# Substitutions in a nanobody directed at an Aquimarina DUF3024 protein

The starting design is a nanobody (VHH) modelled against a DUF3024 domain-containing protein from Aquimarina, whose sequence here may represent a single domain.

Target sequence: MDASKIVDFNKAIIDSFIEELRPPADKRDQIDIGYKLVSKAYEFSEIRPDWMDASKKMEFPFAKIRYVKSQKVWKLYWMRGSGKWELYPELSDSESLQEVLQIIKEDKLHCFFG

Starting nanobody: QVQLQESGGGLVQAGGSLRLSCAASGSTLSTYNVGWYRQAPGKEREFVAGIDPDGYIKYADSVKGRFTISRDNDTVYLQMNSLKPEDTAVYYCAALNPKARYRRGYEIYWGQGTQVTVSS

In silico complex, binder last:
Amino acid sequence: MDASKIVDFNKAIIDSFIEELRPPADKRDQIDIGYKLVSKAYEFSEIRPDWMDASKKMEFPFAKIRYVKSQKVWKLYWMRGSGKWELYPELSDSESLQEVLQIIKEDKLHCFFG
Amino acid sequence: QVQLQESGGGLVQAGGSLRLSCAASGSTLSTYNVGWYRQAPGKEREFVAGIDPDGYIKYADSVKGRFTISRDNDTVYLQMNSLKPEDTAVYYCAALNPKARYRRGYEIYWGQGTQVTVSS
């Protein structure tokens, strides 16, 4: 499977995860979640209007996942209060994208949503 | 749950002053981002002034030098000087806990508004 098809497959799974996790449509102008692909990592953020300028959107990163091709695993990171990414505690590397997304959704250690 | 109440609105002549207050029932506003917004008839609600828990303050360009936002523990104030007819609007207080997260209590609380009318 070429790299283009792998990225498309992951995007479809992650888009579905985001739709499942997003707030109801009528609340999305106040708070939403989304992701972006940055240097082959998927970075997840809360999206809010700037408190003091509603025309401006603010992103607050909370999770990052990255596929390490040489090891054939996903790595999961969370955002520390320091502003630095750290590997998620209690997760060894996972071959399953769905497993990693489920960990983010469950947030058992309160690392992603506090 | 935070309930906000604005007060201090009224009718004033151009060049005059008013002081608006925003108080929360059963809570203090000292840990909240607190802002004043206004909405004139037929216009969208617009930001006027805000203050965060660290004391950082921002004003809309249209009110800089004329309006002053301040806070004690329970109350946020908006001192409005050199009022113009263009400042006529319903003024709303809004509060947000900056530490609240998605799925962990994030909400913007709005007051009911107080009318400010500036006559020429």

All structures and outcomes here are computed, with binding judged from predicted interfaces and never measured. Residues are numbered sequentially along each chain, not by an antibody scheme.

The nanobody meets the target in two regions. Its N33 (CDR1), Y56 and K58 (CDR2), and framework residues Y37 and F47 gather around a target loop bearing W51 and M52. Meanwhile, CDR3 forms backbone hydrogen bonds with the target's strand residues E46 and R48. From this loop, Y102 and Y106 lie against the target's I31, while R101 and R104 form salt bridges with the target's E46 and D107, respectively.

Each variant carries one substitution in the nanobody and is compared with the template, the best design so far.

## 1. Y106F

Y106F, in CDR3, leaves the modelled interface essentially unchanged. The tyrosine rests against the target's I31 and R48 and hydrogen-bonds to the backbone of its Q30. Phenylalanine gives up that bond but keeps the packing, suggesting that the ring matters more than the hydroxyl. The starting design remains the template.

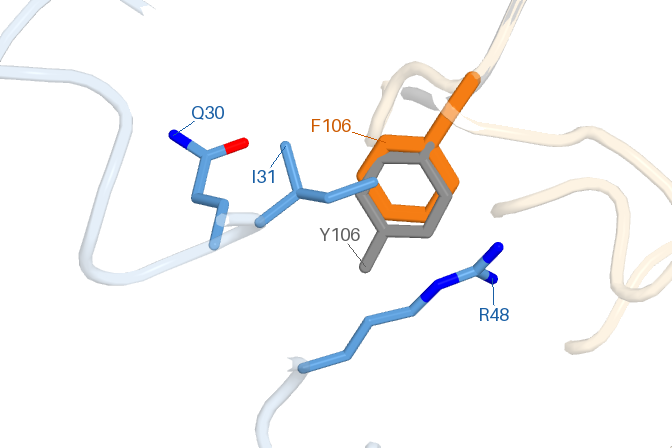
Y106F beside the target's Q30, I31 and R48, with the old side chain in gray, the new one in orange and target residues in blue. Here and below, any dashes link polar atoms that lie close in one sampled model; the text goes by what most predictions agree on, which may be fewer bonds.

## 2. L96F

With L96F, at the base of CDR3, the modelled interface improves greatly. Leucine only grazes the target's W51, whereas phenylalanine sits firmly against it. The larger, flat ring probably covers more of the tryptophan's nonpolar surface.

Elsewhere, the nanobody's Y102 loses contact with the target's F113, and its Y106 loses the hydrogen bond to the target's Q30. The aromatic contact appears to outweigh these losses, and L96F is carried forward in the new template.

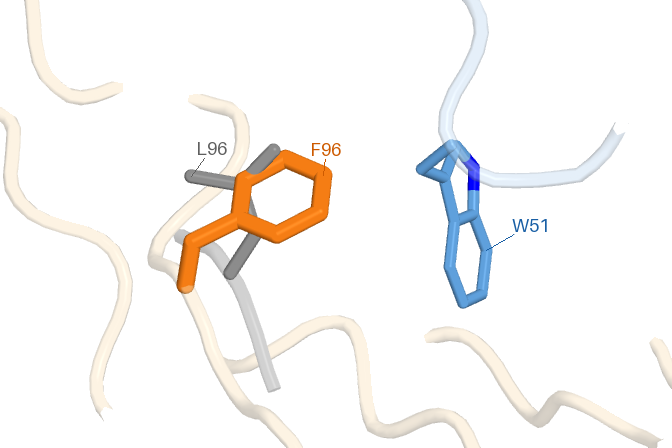
L96F next to the target's W51.

## 3. I108L

The modelled interface deteriorates with I108L, toward the end of CDR3. Both isomers lie against the target's Q30, so the contacts do not explain the difference. Isoleucine branches closer to the backbone, which may suit the local shape of the loop. The template keeps I108.

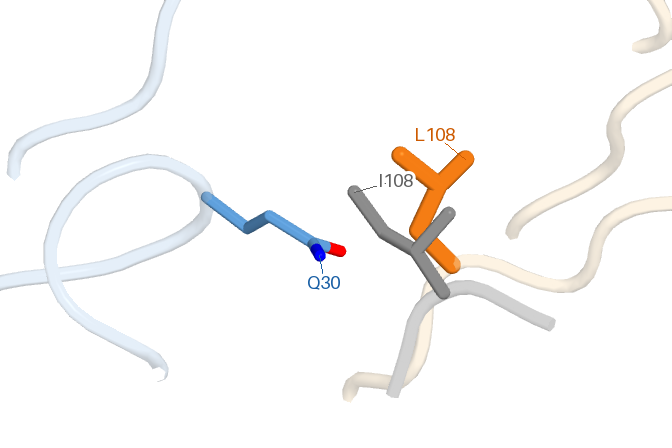
I108L next to the target's Q30.

## 4. Y102D

Y102D causes the modelled interface to deteriorate sharply. In the template, this CDR3 tyrosine nestles among the target's P23, I31, I33 and E46. It also hydrogen-bonds to the backbone of the target's L21 and R22, and its own backbone bonds to E46.

With aspartate, the nanobody can no longer be placed reliably. A short, charged side chain probably leaves this largely nonpolar pocket unfilled and may also be repelled by E46.

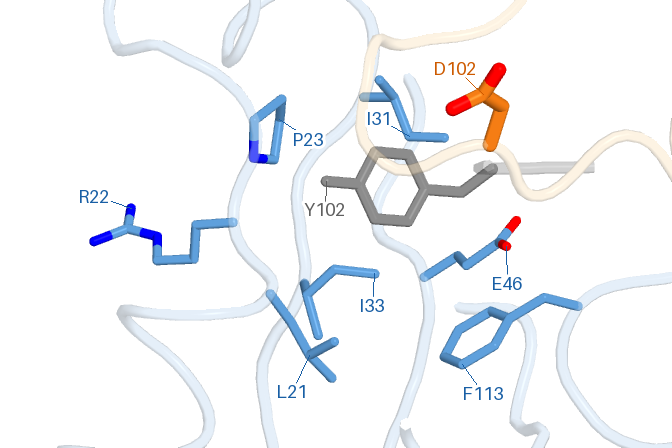
Y102D among the target's L21, R22, P23, I31, I33, E46 and F113.

## 5. R101Y

When CDR3 carries R101Y, the modelled interface deteriorates. The arginine forms a salt bridge with the target's E46, hydrogen-bonds to the backbone of F112 and lies against F113, although it sits near the like charge of the target's R48.

Tyrosine still touches E46 and F113 and adds the target's F62, but both polar links disappear. The nanobody's neighbouring Y102 also loses its bond to the target's L21 and its packing with I33 and E46. Extra aromatic contact seems a poor exchange for the charge pair, and R101 stays.

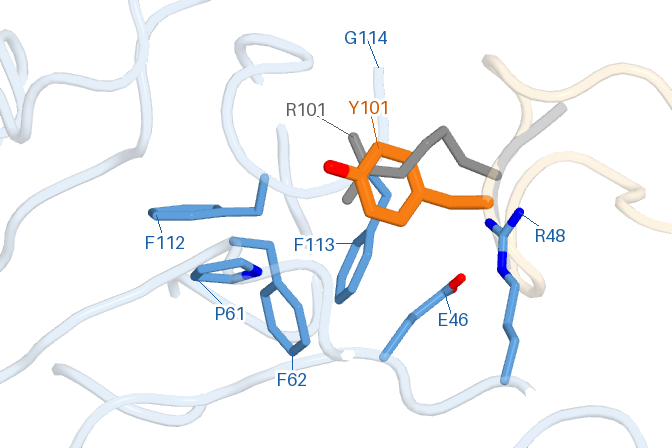
R101Y with the target's E46, R48, P61, F62, F112, F113 and G114.

## 6. Y106W

Enlarging the ring with Y106W makes the modelled interface deteriorate. Tyrosine touches both I31 and R48 of the target, while tryptophan retains only I31. Since phenylalanine kept both partners and was tolerated, the likely explanation is that a six-membered ring fits between them better than the bulkier indole.

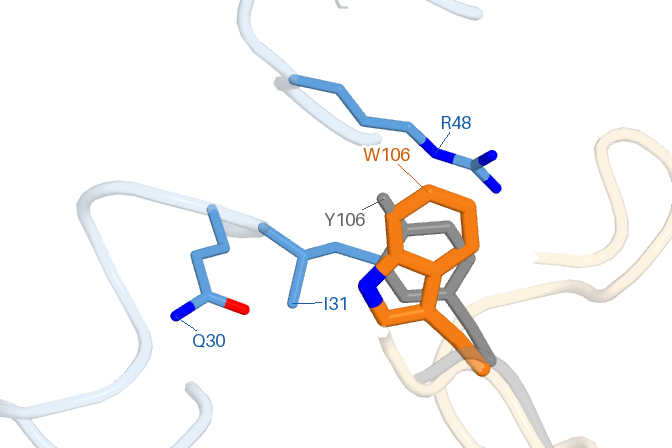
Y106W beside the target's Q30, I31 and R48.

## 7. I108F

For I108F, the modelled interface deteriorates. Isoleucine makes solid contact with the target's Q30, whereas phenylalanine merely brushes Q30 and W51. The nanobody's Y102 regains contact with the target's F113, but this does not compensate. Taken with I108L, the result suggests a preference for isoleucine's particular shape over hydrophobic bulk in general.

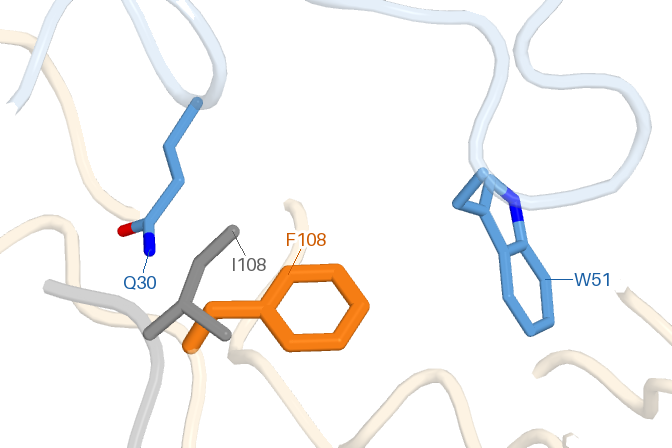
I108F with the target's Q30 and W51.

## 8. G35Y

Under G35Y, in CDR1, the modelled interface deteriorates severely. The glycine is only just in contact with the target's W51, and tyrosine yields no dependable binding geometry. A plausible reading is that the absence of a side chain leaves room for the tryptophan, and a large ring takes that room away.

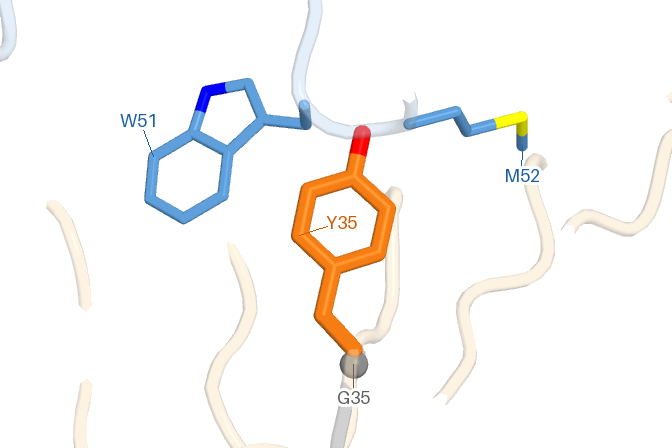
G35Y near the target's W51 and M52.

## 9. G50Q

G50Q, in CDR2, makes the modelled interface deteriorate markedly. This glycine also lightly touches the target's W51, and with glutamine the arrangement of the complex becomes uncertain. The new side chain may crowd the tryptophan or bury an amide without a partner. Both glycines remain in the template.

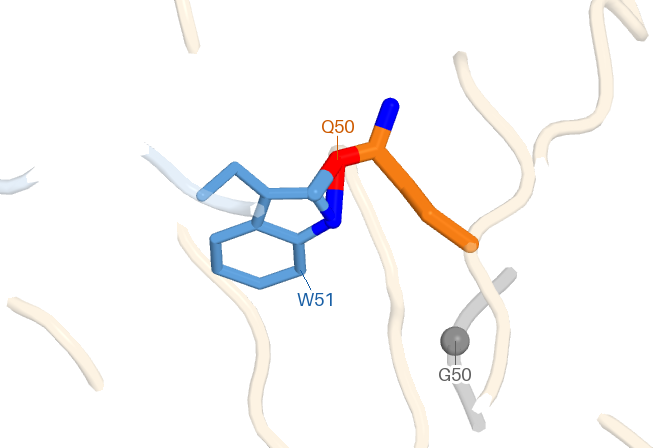
G50Q next to the target's W51.

## 10. N33D

After N33D, in CDR1, the modelled interface deteriorates steeply. Asparagine lies against the target's W51, but the aspartate variant has no trustworthy placement. Because the two side chains are nearly the same size, charge is the more likely cause. A carboxylate is costly to remove from water, and a tryptophan ring offers little in return.

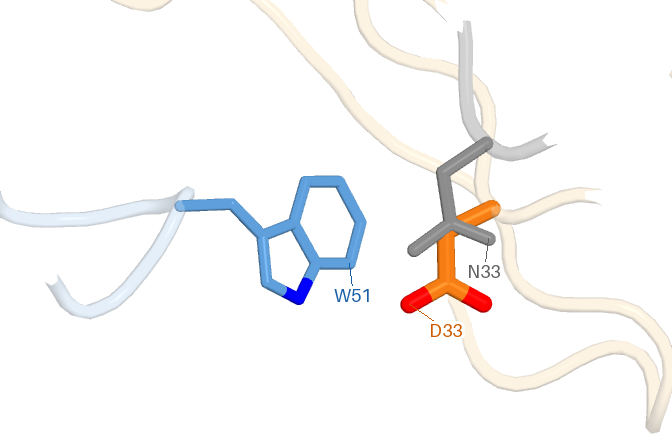
N33D next to the target's W51.

## 11. R104N

The modelled interface holds roughly steady with R104N, in CDR3. Arginine forms a salt bridge with the target's D107, hydrogen-bonds to H110 and the backbone of G114, and rests against F113 and G114. Asparagine keeps only the bond to the G114 backbone.

The contacts alone would suggest a loss. Perhaps these interactions with the target's terminal loop are exposed enough for water to replace them cheaply. With no clear gain, the template retains R104.

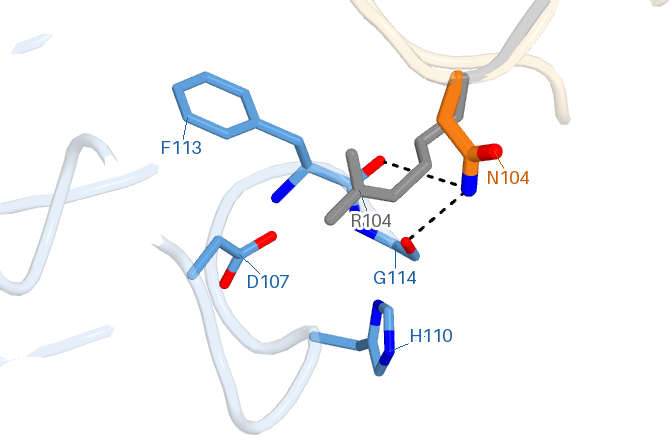
R104N with the target's D107, H110, F113 and G114.

## 12. D52E

D52E, in CDR2, produces little change in the modelled interface. Aspartate hardly reaches the target's W51, while the longer glutamate makes fuller contact. Any benefit may be offset by bringing a flexible, charged side chain against the ring. D52 stays in the template.

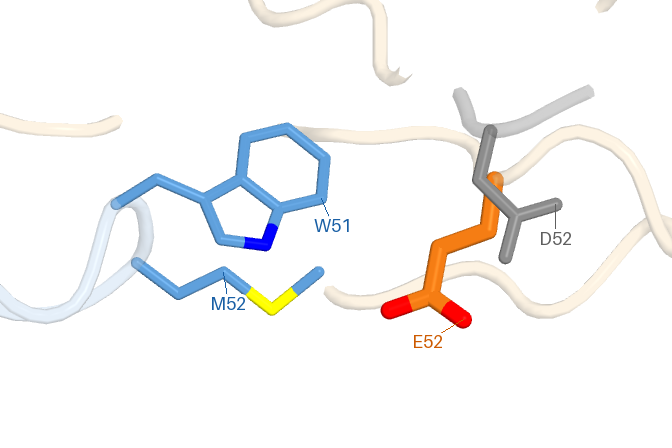
D52E near the target's W51 and M52.

## 13. Y106D

With Y106D, the modelled interface deteriorates drastically. The ring that lay against the target's I31 and R48 is gone, and no reliable complex emerges. Although aspartate could in principle pair with R48, this position appears to need a broad packing surface more than an opposite charge.

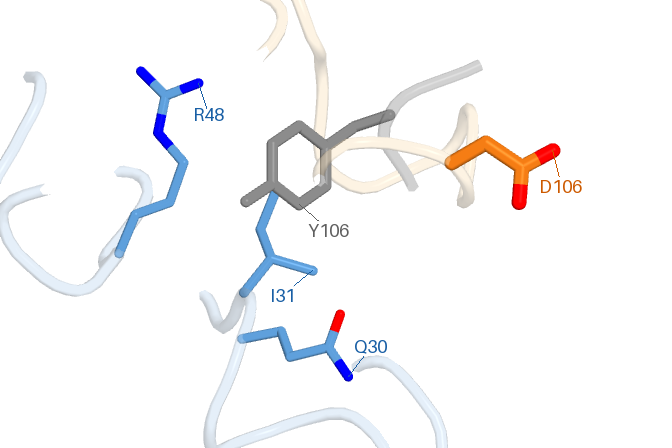
Y106D beside the target's Q30, I31 and R48.

## 14. Y102P

A large deterioration of the modelled interface follows Y102P, and the nanobody's position becomes uncertain. Proline is too small to replace tyrosine among the target's P23, I31 and I33. It also restricts the loop and lacks a backbone NH, which could disturb main-chain bonding to the target's E46.

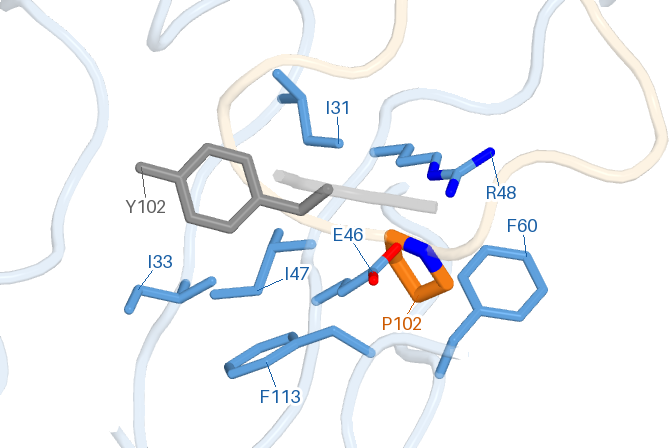
Y102P laid onto the template's pose, with the target's I31, I33, E46, I47, R48, F60 and F113.

## 15. Y102R

Y102R makes the modelled interface deteriorate substantially, leaving no credible arrangement of the two chains. Arginine is long and could complement the target's E46, but it would bring charge into the space that tyrosine fills beside the target's P23, I31 and I33. Length alone evidently cannot stand in for the ring.

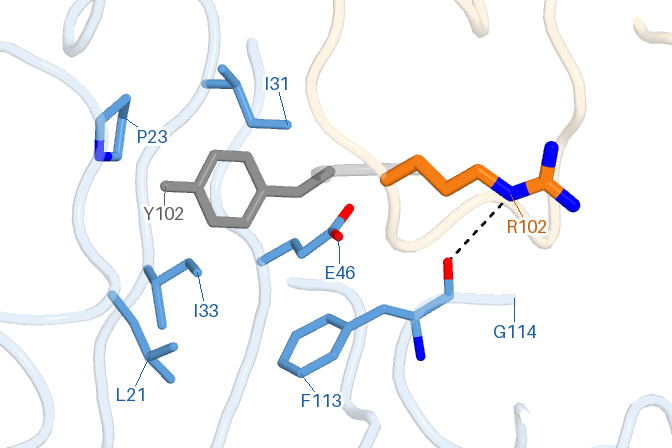
Y102R among the target's L21, P23, I31, I33, E46, F113 and G114.

## 16. Y102N

On introducing Y102N, the modelled interface deteriorates sharply, and the complex cannot be positioned with confidence. Asparagine is neutral and can form hydrogen bonds, but is much shorter than tyrosine. Unwanted charge therefore cannot explain every result here. What all four replacements lack is an aromatic ring to fill the pocket by the target's P23 and I31.

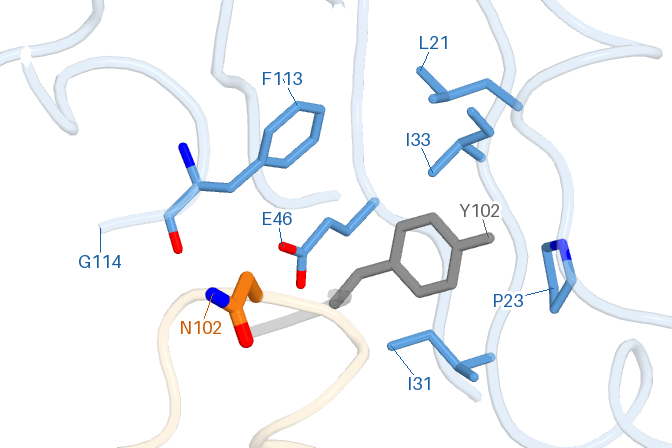
Y102N laid onto the template's pose, with the target's L21, P23, I31, I33, E46, F113 and G114.

## 17. A100L

With A100L, in CDR3, the modelled interface improves greatly. Alanine and leucine make the same backbone hydrogen bond to the target's R48, and the larger side chain adds no direct contact.

The changes appear next door. The nanobody's R101 exchanges its bond to the target's F112 backbone for bonds to the backbone of F60 and P61, and no longer sits close to the positive R48. The nanobody's Y102 loses its bond to the target's L21. Leucine may therefore act indirectly, settling CDR3 so that R101 is better placed. A100L joins L96F in the template.

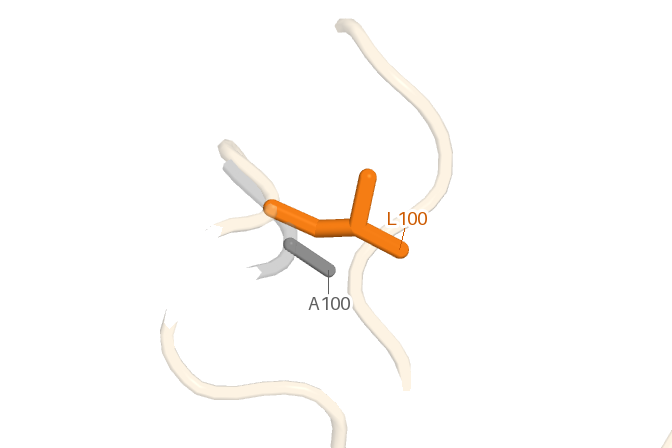
A100L, with no target residue close enough to be drawn.

## 18. Y106I

The modelled interface deteriorates heavily with Y106I. Tyrosine spans the target's I31 and R48, whereas isoleucine gives no well-defined complex. Hydrophobicity alone seems insufficient. Across the variants at this position, the best fit is a flat, six-membered ring, which can lie along both an aliphatic side chain and an arginine. Y106 is retained.

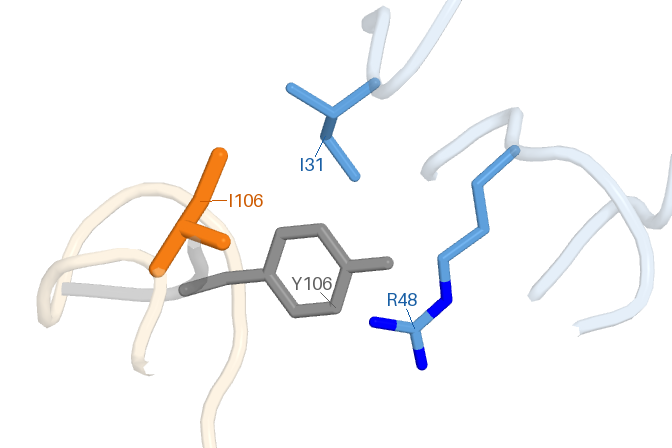
Y106I beside the target's I31 and R48.

## The resulting design

The best design combines L96F and A100L. Its modelled interface improves greatly on that of the starting nanobody and is predicted with confidence.

Final nanobody: QVQLQESGGGLVQAGGSLRLSCAASGSTLSTYNVGWYRQAPGKEREFVAGIDPDGYIKYADSVKGRFTISRDNDTVYLQMNSLKPEDTAVYYCAAFNPKLRYRRGYEIYWGQGTQVTVSS

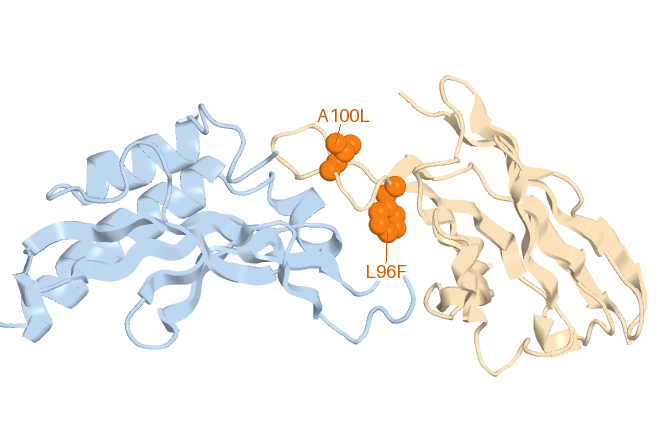
The whole final complex, with the target in pale blue, the nanobody in pale orange and the side chains that differ from the start as orange spheres.

## What this target wants from a binder

Around the target's W51, the predictions favor an aromatic ring at nanobody position 96, a neutral asparagine at 33, and glycines at 35 and 50. Bulk at those glycines and negative charge at 33 are best avoided. The nanobody's Y37, F47 and K58 complete the contact with the W51–M52 loop, although their importance is untested.

In CDR3, the predictions favor tyrosine at 102, against the target's P23 and I31, over small, charged or backbone-restricting replacements. Position 106 suits tyrosine or phenylalanine against the target's I31 and R48; tryptophan is poorer, and aspartate and isoleucine far poorer. Arginine is preferred at 101, paired with the target's E46, and isoleucine at 108, against its Q30. Leucine is favored over alanine at 100, apparently through its effect on the loop.

Nanobody positions 52 and 104 tolerate the alternatives tried, even when contacts are gained or lost. Overall, the predictions favor well-fitted aromatic rings, room for the target's W51, and a CDR3 that keeps its backbone bonds to the target's E46 and R48.